# Side-chain substitutions in a minibinder against a cyclic nucleotide-binding domain

A surface rich in alanine gives a binder little to grip: its methyl groups offer only shallow nonpolar contact, and any polar group buried against them must shed water with little in return. Such a surface, bordered by leucines and polar residues, formed the largely helical site studied here, on a cyclic nucleotide-binding domain-containing protein from Actinomycetota.

Target sequence: MRLRKDAKIEMLRRVPLFKECTKQQFQSIASVADELDWPQGRPIARQGESGREFVIIVEGSTDVTIDSKKVGSLGAGDFFGEMSLLTHQPRIATVTPMSPLRVLVITERAFSGLLRSDSAIQSKVLAAVAARAAANEAILGQQ

Starting 63-residue minibinder: MESLKDIEERFRRLLRRFPNVFKWFENPEVYEKFFEILSSAFPEEYREFFRRIFEEFYRKYGR

This is the structural model for those sequences.
Amino acid sequence: MRLRKDAKIEMLRRVPLFKECTKQQFQSIASVADELDWPQGRPIARQGESGREFVIIVEGSTDVTIDSKKVGSLGAGDFFGEMSLLTHQPRIATVTPMSPLRVLVITERAFSGLLRSDSAIQSKVLAAVAARAAANEAILGQQ
Amino acid sequence: MESLKDIEERFRRLLRRFPNVFKWFENPEVYEKFFEILSSAFPEEYREFFRRIFEEFYRKYGR
Repeated sequence: MRLRKDAKIEMLRRVPLFKECTKQQFQSIASVADELDWPQGRPIARQGESGREFVIIVEGSTDVTIDSKKVGSLGAGDFFGEMSLLTHQPRIATVTPMSPLRVLVITERAFSGLLRSDSAIQSKVLAAVAARAAANEAILGQQ
Repeated sequence: MESLKDIEERFRRLLRRFPNVFKWFENPEVYEKFFEILSSAFPEEYREFFRRIFEEFYRKYGR
């Protein structure tokens, strides 16, 4: 059990979202994160479905599609599912692995618990959401 | 080229995508950081104007 938790912490240290987390914050995240392997070609999130998991990609790459059109990609260190968890809306996109994936999955309940109990983790997650939104607006504003 | 009215509407449209996020701002530092990052995609000279809009949304959708 302790070795698996330590392995999860090492995976989390490679995720930019959590770059400056303390050891105790990593332990808190690792205690509620489940490691999962996911096959190439099988969607891990489907547009329109009620996904309630926060997913961190540790290894592998994915295509992101909306209405069957590619709108981006996610790879190691990226995450998804934050919008469904924070807005309680259906998945807005389909995420399809282009390689075998290794991911860490956190349930909605556990994720909400982390955010309520640790304001520094909350700050990091909400800042990442804001940065993603701001980057998209900056691209549009350049047109 | 973009008028203040157009910029305001873009900012309001952006905030309307995240109504439930405002319920998570229990810590003033998190509130300020989220606003600072989000507003960085918009002209700096209107920062206080956008802050008032952001406060309006927080009052409407926050705790």

All structures and binding effects described here were computed, and would need confirmation by experiment.

The starting binder met the target through helix 1, helix 2 and adjoining loop residues. Each design introduced substitutions into the best binder so far, called the parent, and was compared with it.

## 1. Glu9→Arg/Pro28→Asp

The Glu9→Arg/Pro28→Asp variant was predicted to bind the target about as well as the parent. Neither position, in helix 1 and helix 2 respectively, made lasting contact with the target before or after, which probably explained the tolerance. Binder Val30 lost its contact with target Leu126 at no evident cost. The parent was retained.

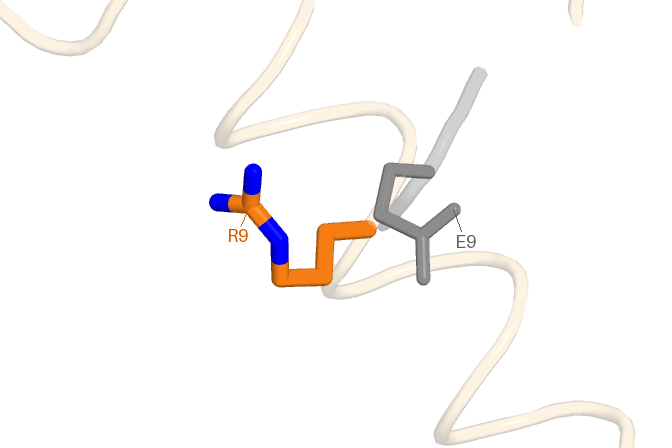
Glu9→Arg, with no target residue near enough to draw; close-ups show the old side chain in gray, the new one in orange and target residues in blue. These views use one predicted model apiece and draw its polar contacts as dashes; the text goes by what most predictions agree on, which may be fewer bonds.

## 2. Ala41→Tyr

In the modelled complex, the Ala41→Tyr variant was predicted to bind less favorably than the parent. Ala41, in helix 2, had rested against target Ala134 and Glu137. The variant could not be placed reliably on the target, but a phenol ring plausibly needed more room than the methyl group had occupied. The substitution was discarded.

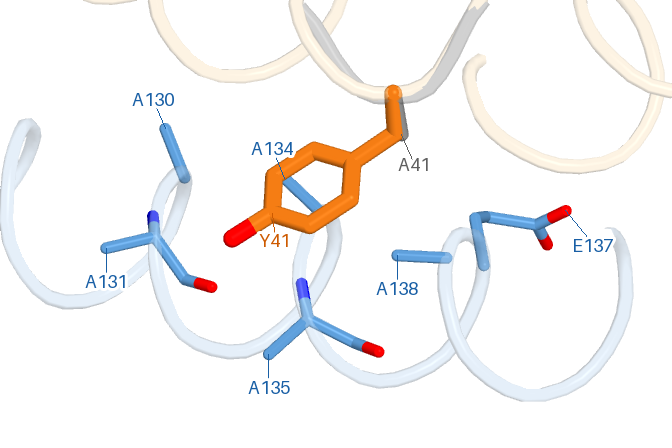
Ala41→Tyr, overlaid on the parent's pose, near target Ala134, Glu137 and Ala138.

## 3. Leu14→Val/Glu26→Pro

With Leu14→Val/Glu26→Pro present, the binder's predicted hold on the target loosened. Leu14 in helix 1 had only grazed target Ala133 and Glu137, and Glu26 in the loop had no persistent contact. No dependable pose emerged. Valine suits helices less well than leucine and proline restricts the backbone, so either could have disturbed the binder's shape. Neither was kept.

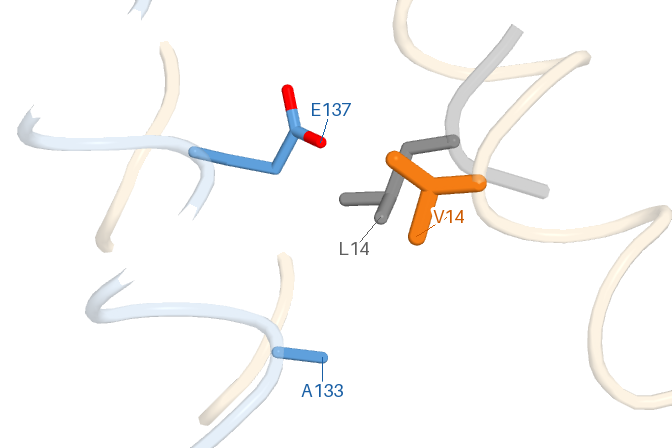
Leu14→Val beside target Ala133 and Glu137.

## 4. Leu38→Phe/Ala41→Glu

The binder bearing Leu38→Phe/Ala41→Glu was computed to engage the target less tightly than the parent did, and its placement was uncertain. In helix 2, Leu38 had touched target Ala130, and Ala41 had touched target Ala134 and Glu137. Both replacements added bulk, and Glu41 might also have been repelled by target Glu137. The parent stood.

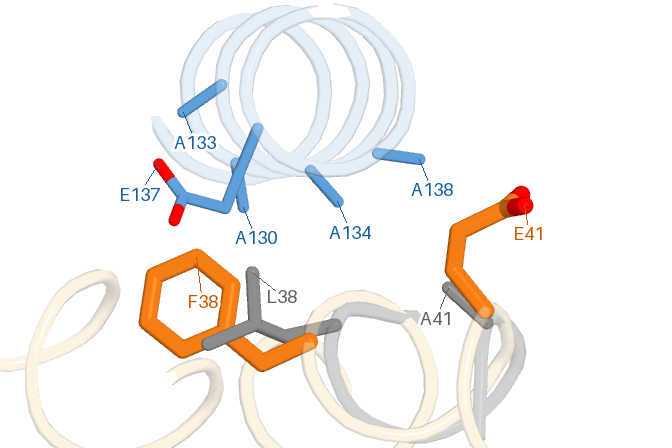
Leu38→Phe/Ala41→Glu near target Ala130, Ala134 and Glu137.

## 5. Leu14→Ala/Phe34→Glu

Carrying Leu14→Ala/Phe34→Glu, the binder formed a weaker predicted interaction than the parent. Phe34 in helix 2 had covered target Leu126 and Ala130, a nonpolar patch poorly suited to a carboxylate, while alanine shortened the side chain at position 14. The model gave no trustworthy arrangement, the effects could not be separated, and both substitutions were dropped.

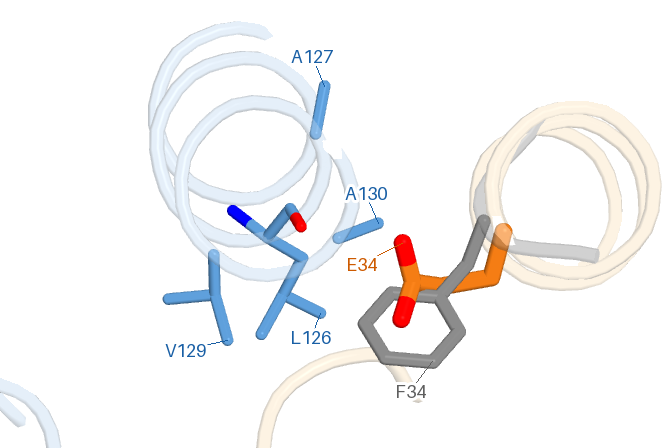
Phe34→Glu, overlaid on the parent's pose, with target Leu126, Val129 and Ala130.

## 6. Arg17→Leu/Leu38→Phe

The Arg17→Leu/Leu38→Phe variant was expected to bind less avidly than the parent and was set aside. Arg17 in helix 1 had lain at the edge of contact with target Thr87 and Glu137. Leucine removed a positive charge near that glutamate, and Phe38 might have crowded target Ala130. Without a reliable pose, both explanations remained conjecture.

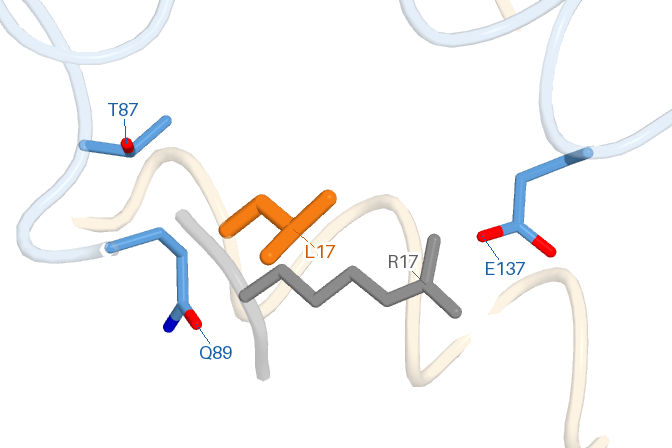
Arg17→Leu near target Thr87, Gln89 and Glu137.

## 7. Arg10→His/Phe34→Val

In simulations of the complex, the Arg10→His/Phe34→Val variant was predicted to bind less favorably than the parent. Arg10 in helix 1 had formed a salt bridge with target Glu137, which the shorter, mostly neutral histidine was unlikely to reproduce. Valine offered less surface than phenylalanine for covering target Leu126 and Ala130. The binding geometry was unresolved, and the parent remained.

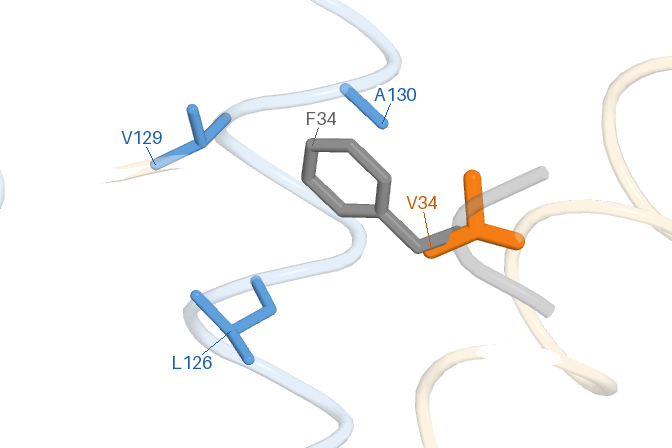
Phe34→Val, overlaid on the parent's pose, with target Leu126, Val129 and Ala130.

## 8. Asn20→Val/Phe25→Leu

Once Asn20→Val/Phe25→Leu was introduced, the computed hold on the target tightened. Asn20 in helix 1 had hydrogen-bonded to the backbone of target Thr87. Valine gave up that bond but lay against target Leu86, Thr87 and His88. In the loop, Leu25 only brushed target Leu126, which Phe25 had contacted more fully. Broader contact at position 20 may have helped, although neither substitution was tested alone. This design became the parent.

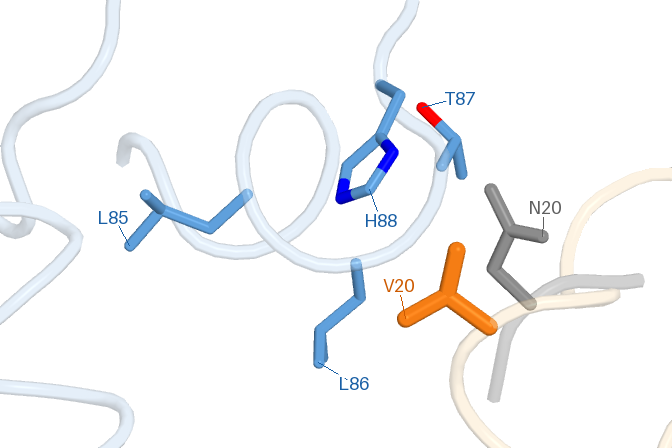
Asn20→Val beside target Leu86, Thr87 and His88.

## 9. Arg10→Tyr/Trp24→Met

The binder bearing Arg10→Tyr/Trp24→Met was predicted to engage the target far less tightly than the parent did. Trp24 in helix 1 had spanned target Ser112, Leu115 and Arg116, a breadth that slender methionine would struggle to cover. Tyr10 could not form arginine's salt bridge with target Glu137. No credible pose was obtained, and either loss could have contributed. The pair was rejected.

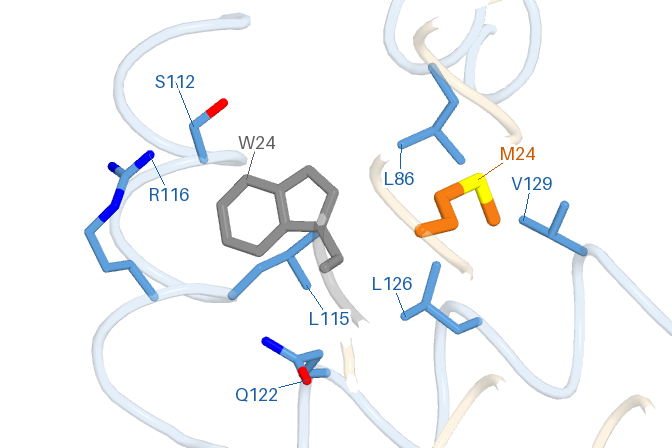
Trp24→Met, overlaid on the parent's pose, among target Leu86, Ser112, Leu115 and Arg116.

## 10. Phe18→Leu/Glu36→Asp

Carrying Phe18→Leu/Glu36→Asp, the binder formed a stronger modelled interaction than the parent. Phe18 in helix 1 had contacted target Met83, Val129 and Ala133, whereas leucine reached only Ala133. Position 36 in helix 2 made no sustained contact in either form.

Elsewhere, binder Arg13 and Arg17 replaced Arg10 in salt bridges with target Glu137, binder Trp24 gained target Leu126, and binder Phe42 left Glu137. The smaller leucine may have let helix 1 settle differently, but its effect was not isolated. Both substitutions were carried forward.

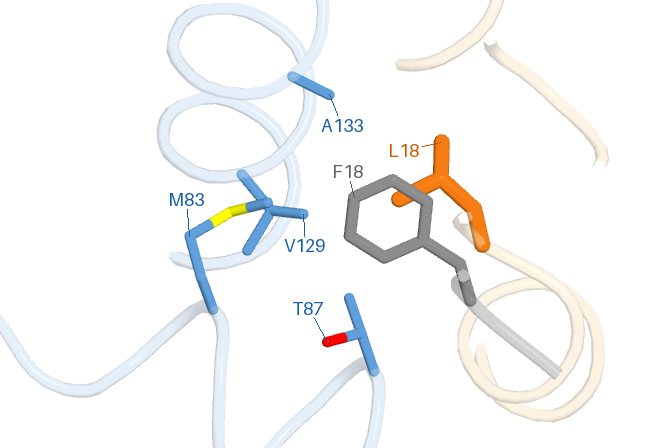
Phe18→Leu near target Met83, Val129 and Ala133.

## 11. Val20→Asp

The Val20→Asp variant was predicted to bind far more avidly than the parent. Valine had touched target Leu86, Thr87 and His88, whereas aspartate concentrated on the loop residue His88, lying against it and forming a hydrogen bond. Binder Val21 also gained contact with target Val129, and binder Leu25 with target Leu126. A short carboxylate paired with an imidazole apparently suited this polar edge better than nonpolar contact did. This design became the parent.

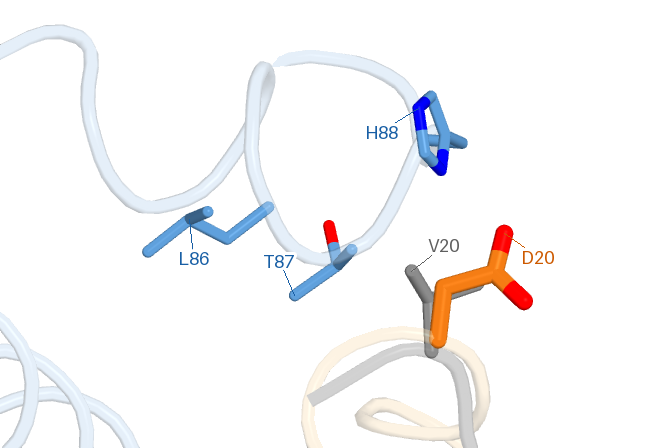
Val20→Asp beside target Leu86, Thr87 and His88.

## 12. Leu14→Phe

In the modelled complex, the Leu14→Phe variant was computed to bind less favorably than the parent. Leu14 by now sat against target Ala133, Ala134 and Glu137, and phenylalanine lost Ala134. The salt bridge from binder Arg13 to target Glu137 gave way to one from Arg10, and binder Val21 lost target Val129. New contacts from binder Asp20 to target Thr87 and binder Ala41 to target Ala134 evidently did not compensate, suggesting that the ring had nudged helix 1 into a poorer fit. Leucine was retained.

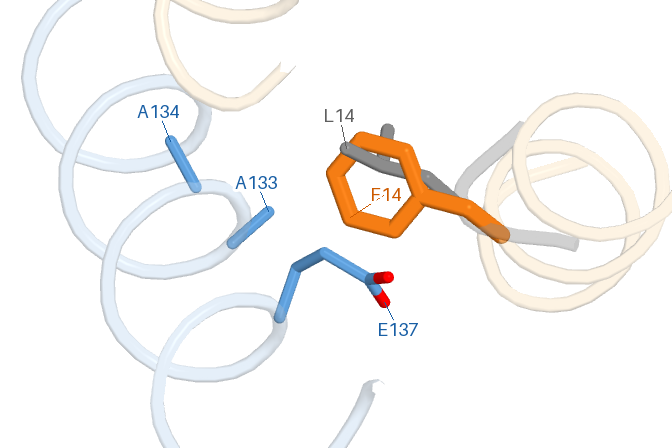
Leu14→Phe against target Ala133, Ala134 and Glu137.

## 13. Val30→Leu

With Val30→Leu in place, the predicted hold on the target was essentially unchanged. This helix 2 position kept target Ser123 and Leu126 and added Gln122, which binder Trp24 also reached. However, binder Trp24, Leu25 and Lys33 lost target Ser112, Leu126 and Ala127, respectively. Gains and losses appeared to cancel, and the parent was kept.

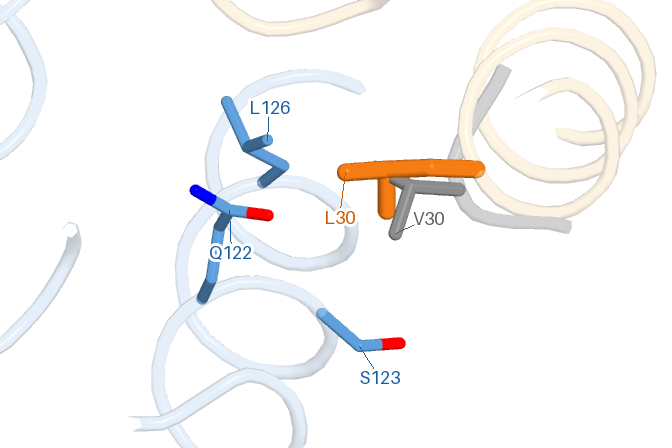
Val30→Leu beside target Gln122, Ser123 and Leu126.

## 14. Phe34→His

The binder bearing Phe34→His was computed to engage the target far less tightly than the parent did. Phenylalanine had covered target Leu126, Val129 and Ala130. Histidine hydrogen-bonded to the Leu126 backbone but kept close packing only with Ala130. Binder Val21 lost target Thr87 and Val129, and binder Trp24 exchanged target Ser112 for Gln122. The hydrogen bond apparently could not replace a large nonpolar ring, an inference consistent with the earlier glutamate and valine variants. Phe34 stayed.

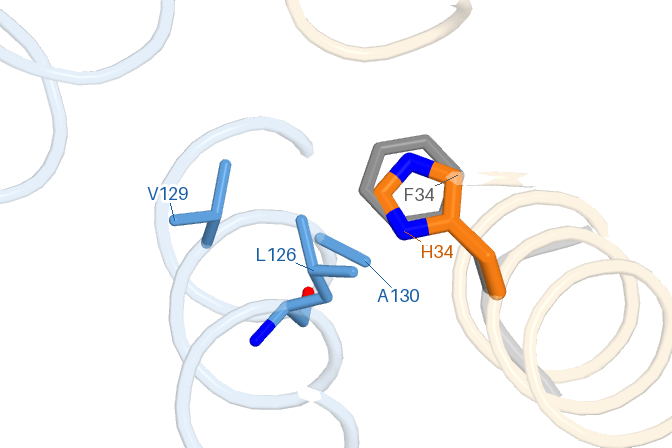
Phe34→His against target Leu126, Val129 and Ala130.

## 15. Leu25→Ile/Ile37→Lys

Carrying Leu25→Ile/Ile37→Lys, the binder formed a much weaker predicted interaction than the parent. Ile25 made only marginal contact with target Leu126, where leucine had rested. Ile37 in helix 2 had covered target Ala127, Ala130 and Ala131; lysine lost Ala131 and brought a charge to a surface with nothing to balance it. Binder Val30 and Lys33 also lost target Leu126 and Ala127, respectively. Either substitution could have eroded the nonpolar contact, and neither was adopted.

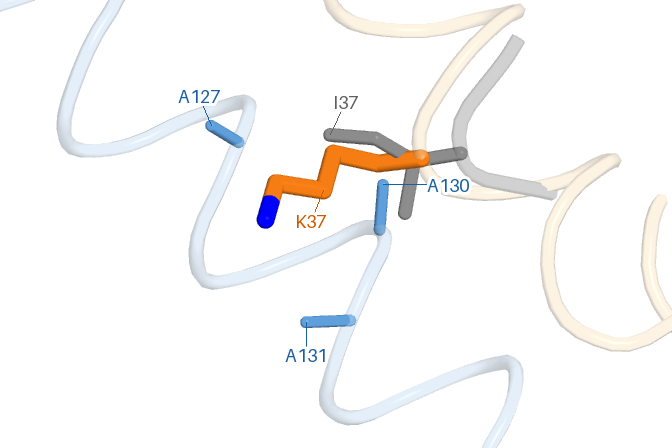
Ile37→Lys over target Ala127, Ala130 and Ala131.

## 16. Val30→Leu/Lys33→Leu

The Val30→Leu/Lys33→Leu variant was expected to bind less avidly than the parent. Leu30 again reached target Gln122, Ser123 and Leu126, while position 33 in helix 2 shifted from target Ala127 to Ser123. Because Val30→Leu alone had been neutral, the loss pointed to Leu33, at least in this combination. The position may prefer a flexible side chain with a polar tip. The parent was unchanged.

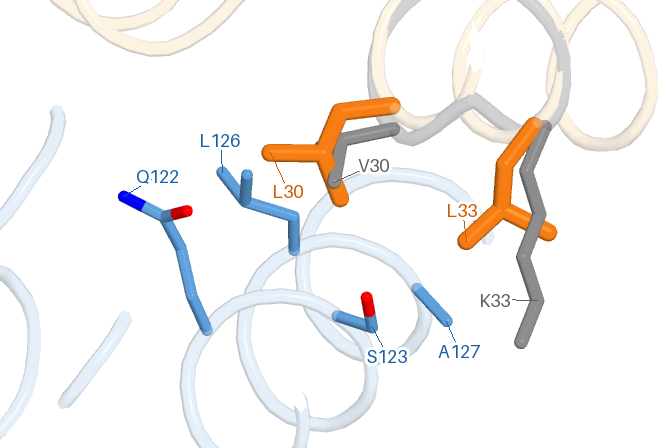
Val30→Leu/Lys33→Leu near target Gln122, Ser123, Leu126 and Ala127.

## 17. Val30→Glu/Lys33→Tyr

In simulations of the complex, the Val30→Glu/Lys33→Tyr variant was predicted to bind far less favorably than the parent. Glu30 hydrogen-bonded to target Ser123 but gave up valine's contact with target Leu126. Tyr33 found no stable partner, where lysine had touched target Ala127. The new bond probably did not repay the lost packing, although the share of each substitution was unknown. Both were discarded.

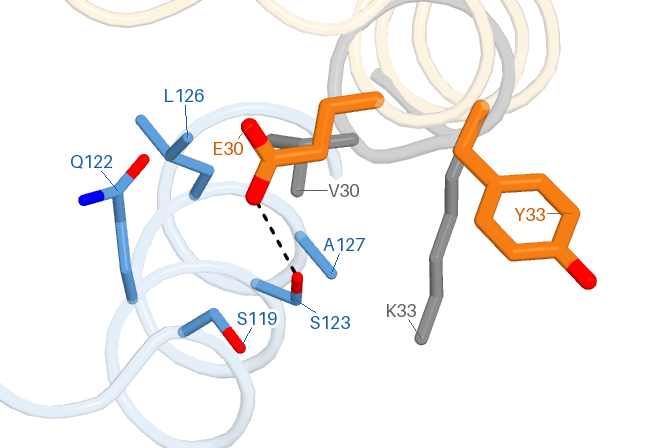
Val30→Glu/Lys33→Tyr near target Ser123, Leu126 and Ala127.

## 18. Lys33→Gln

With Lys33→Gln present, the computed hold on the target stayed about the same. Glutamine traded lysine's contact with target Ala127 for a hydrogen bond to target Ser123. A positive charge therefore seemed unnecessary here, since another flexible polar side chain served as well. The parent was retained.

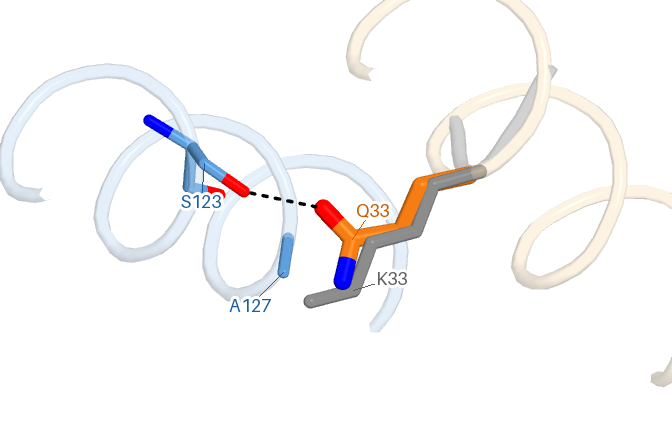
Lys33→Gln near target Ser123 and Ala127.

## The resulting binder and what the site favored

Design 11 was the best overall, with a confidently modelled interface and far stronger predicted binding than the starting binder. It differed from the start by Phe18→Leu/Asn20→Asp/Phe25→Leu/Glu36→Asp.

Final sequence: MESLKDIEERFRRLLRRLPDVFKWLENPEVYEKFFDILSSAFPEEYREFFRRIFEEFYRKYGR

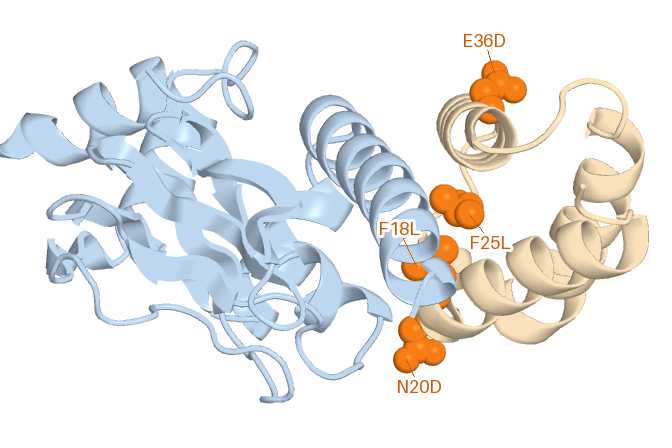
The final complex, with the target in pale blue, the binder in pale orange and side chains that differ from the start as orange spheres.

The predictions favored a nonpolar center with polar partners at its edges. In helix 2, binder Phe34 supplied a large hydrophobic ring over target Leu126, Val129 and Ala130, while aliphatic Ile37 and Leu38 covered the neighboring alanines. Position 30 accepted valine or leucine, and position 33 lysine or glutamine.

In helix 1 and the following loop, binder Leu14 and Leu18 met target Ala133, and binder Val21, Trp24 and Leu25 covered the surface from target Leu86 to Leu126, with the broad indole also reaching Ser112, Leu115 and Arg116. At the edges, binder Arg13 and Arg17 paired with target Glu137, and binder Asp20, the clearest gain from a single substitution, hydrogen-bonded to target His88.

The predictions disfavored aromatic bulk at binder positions 14 and 41 and a polar ring at position 34. Less certainly, because the substitutions came in pairs, they argued against shrinking Trp24, placing charges at positions 30 or 37, or putting leucine or tyrosine at position 33. New hydrogen bonds were favored at the polar rim, but not where they displaced nonpolar contact around target Leu126.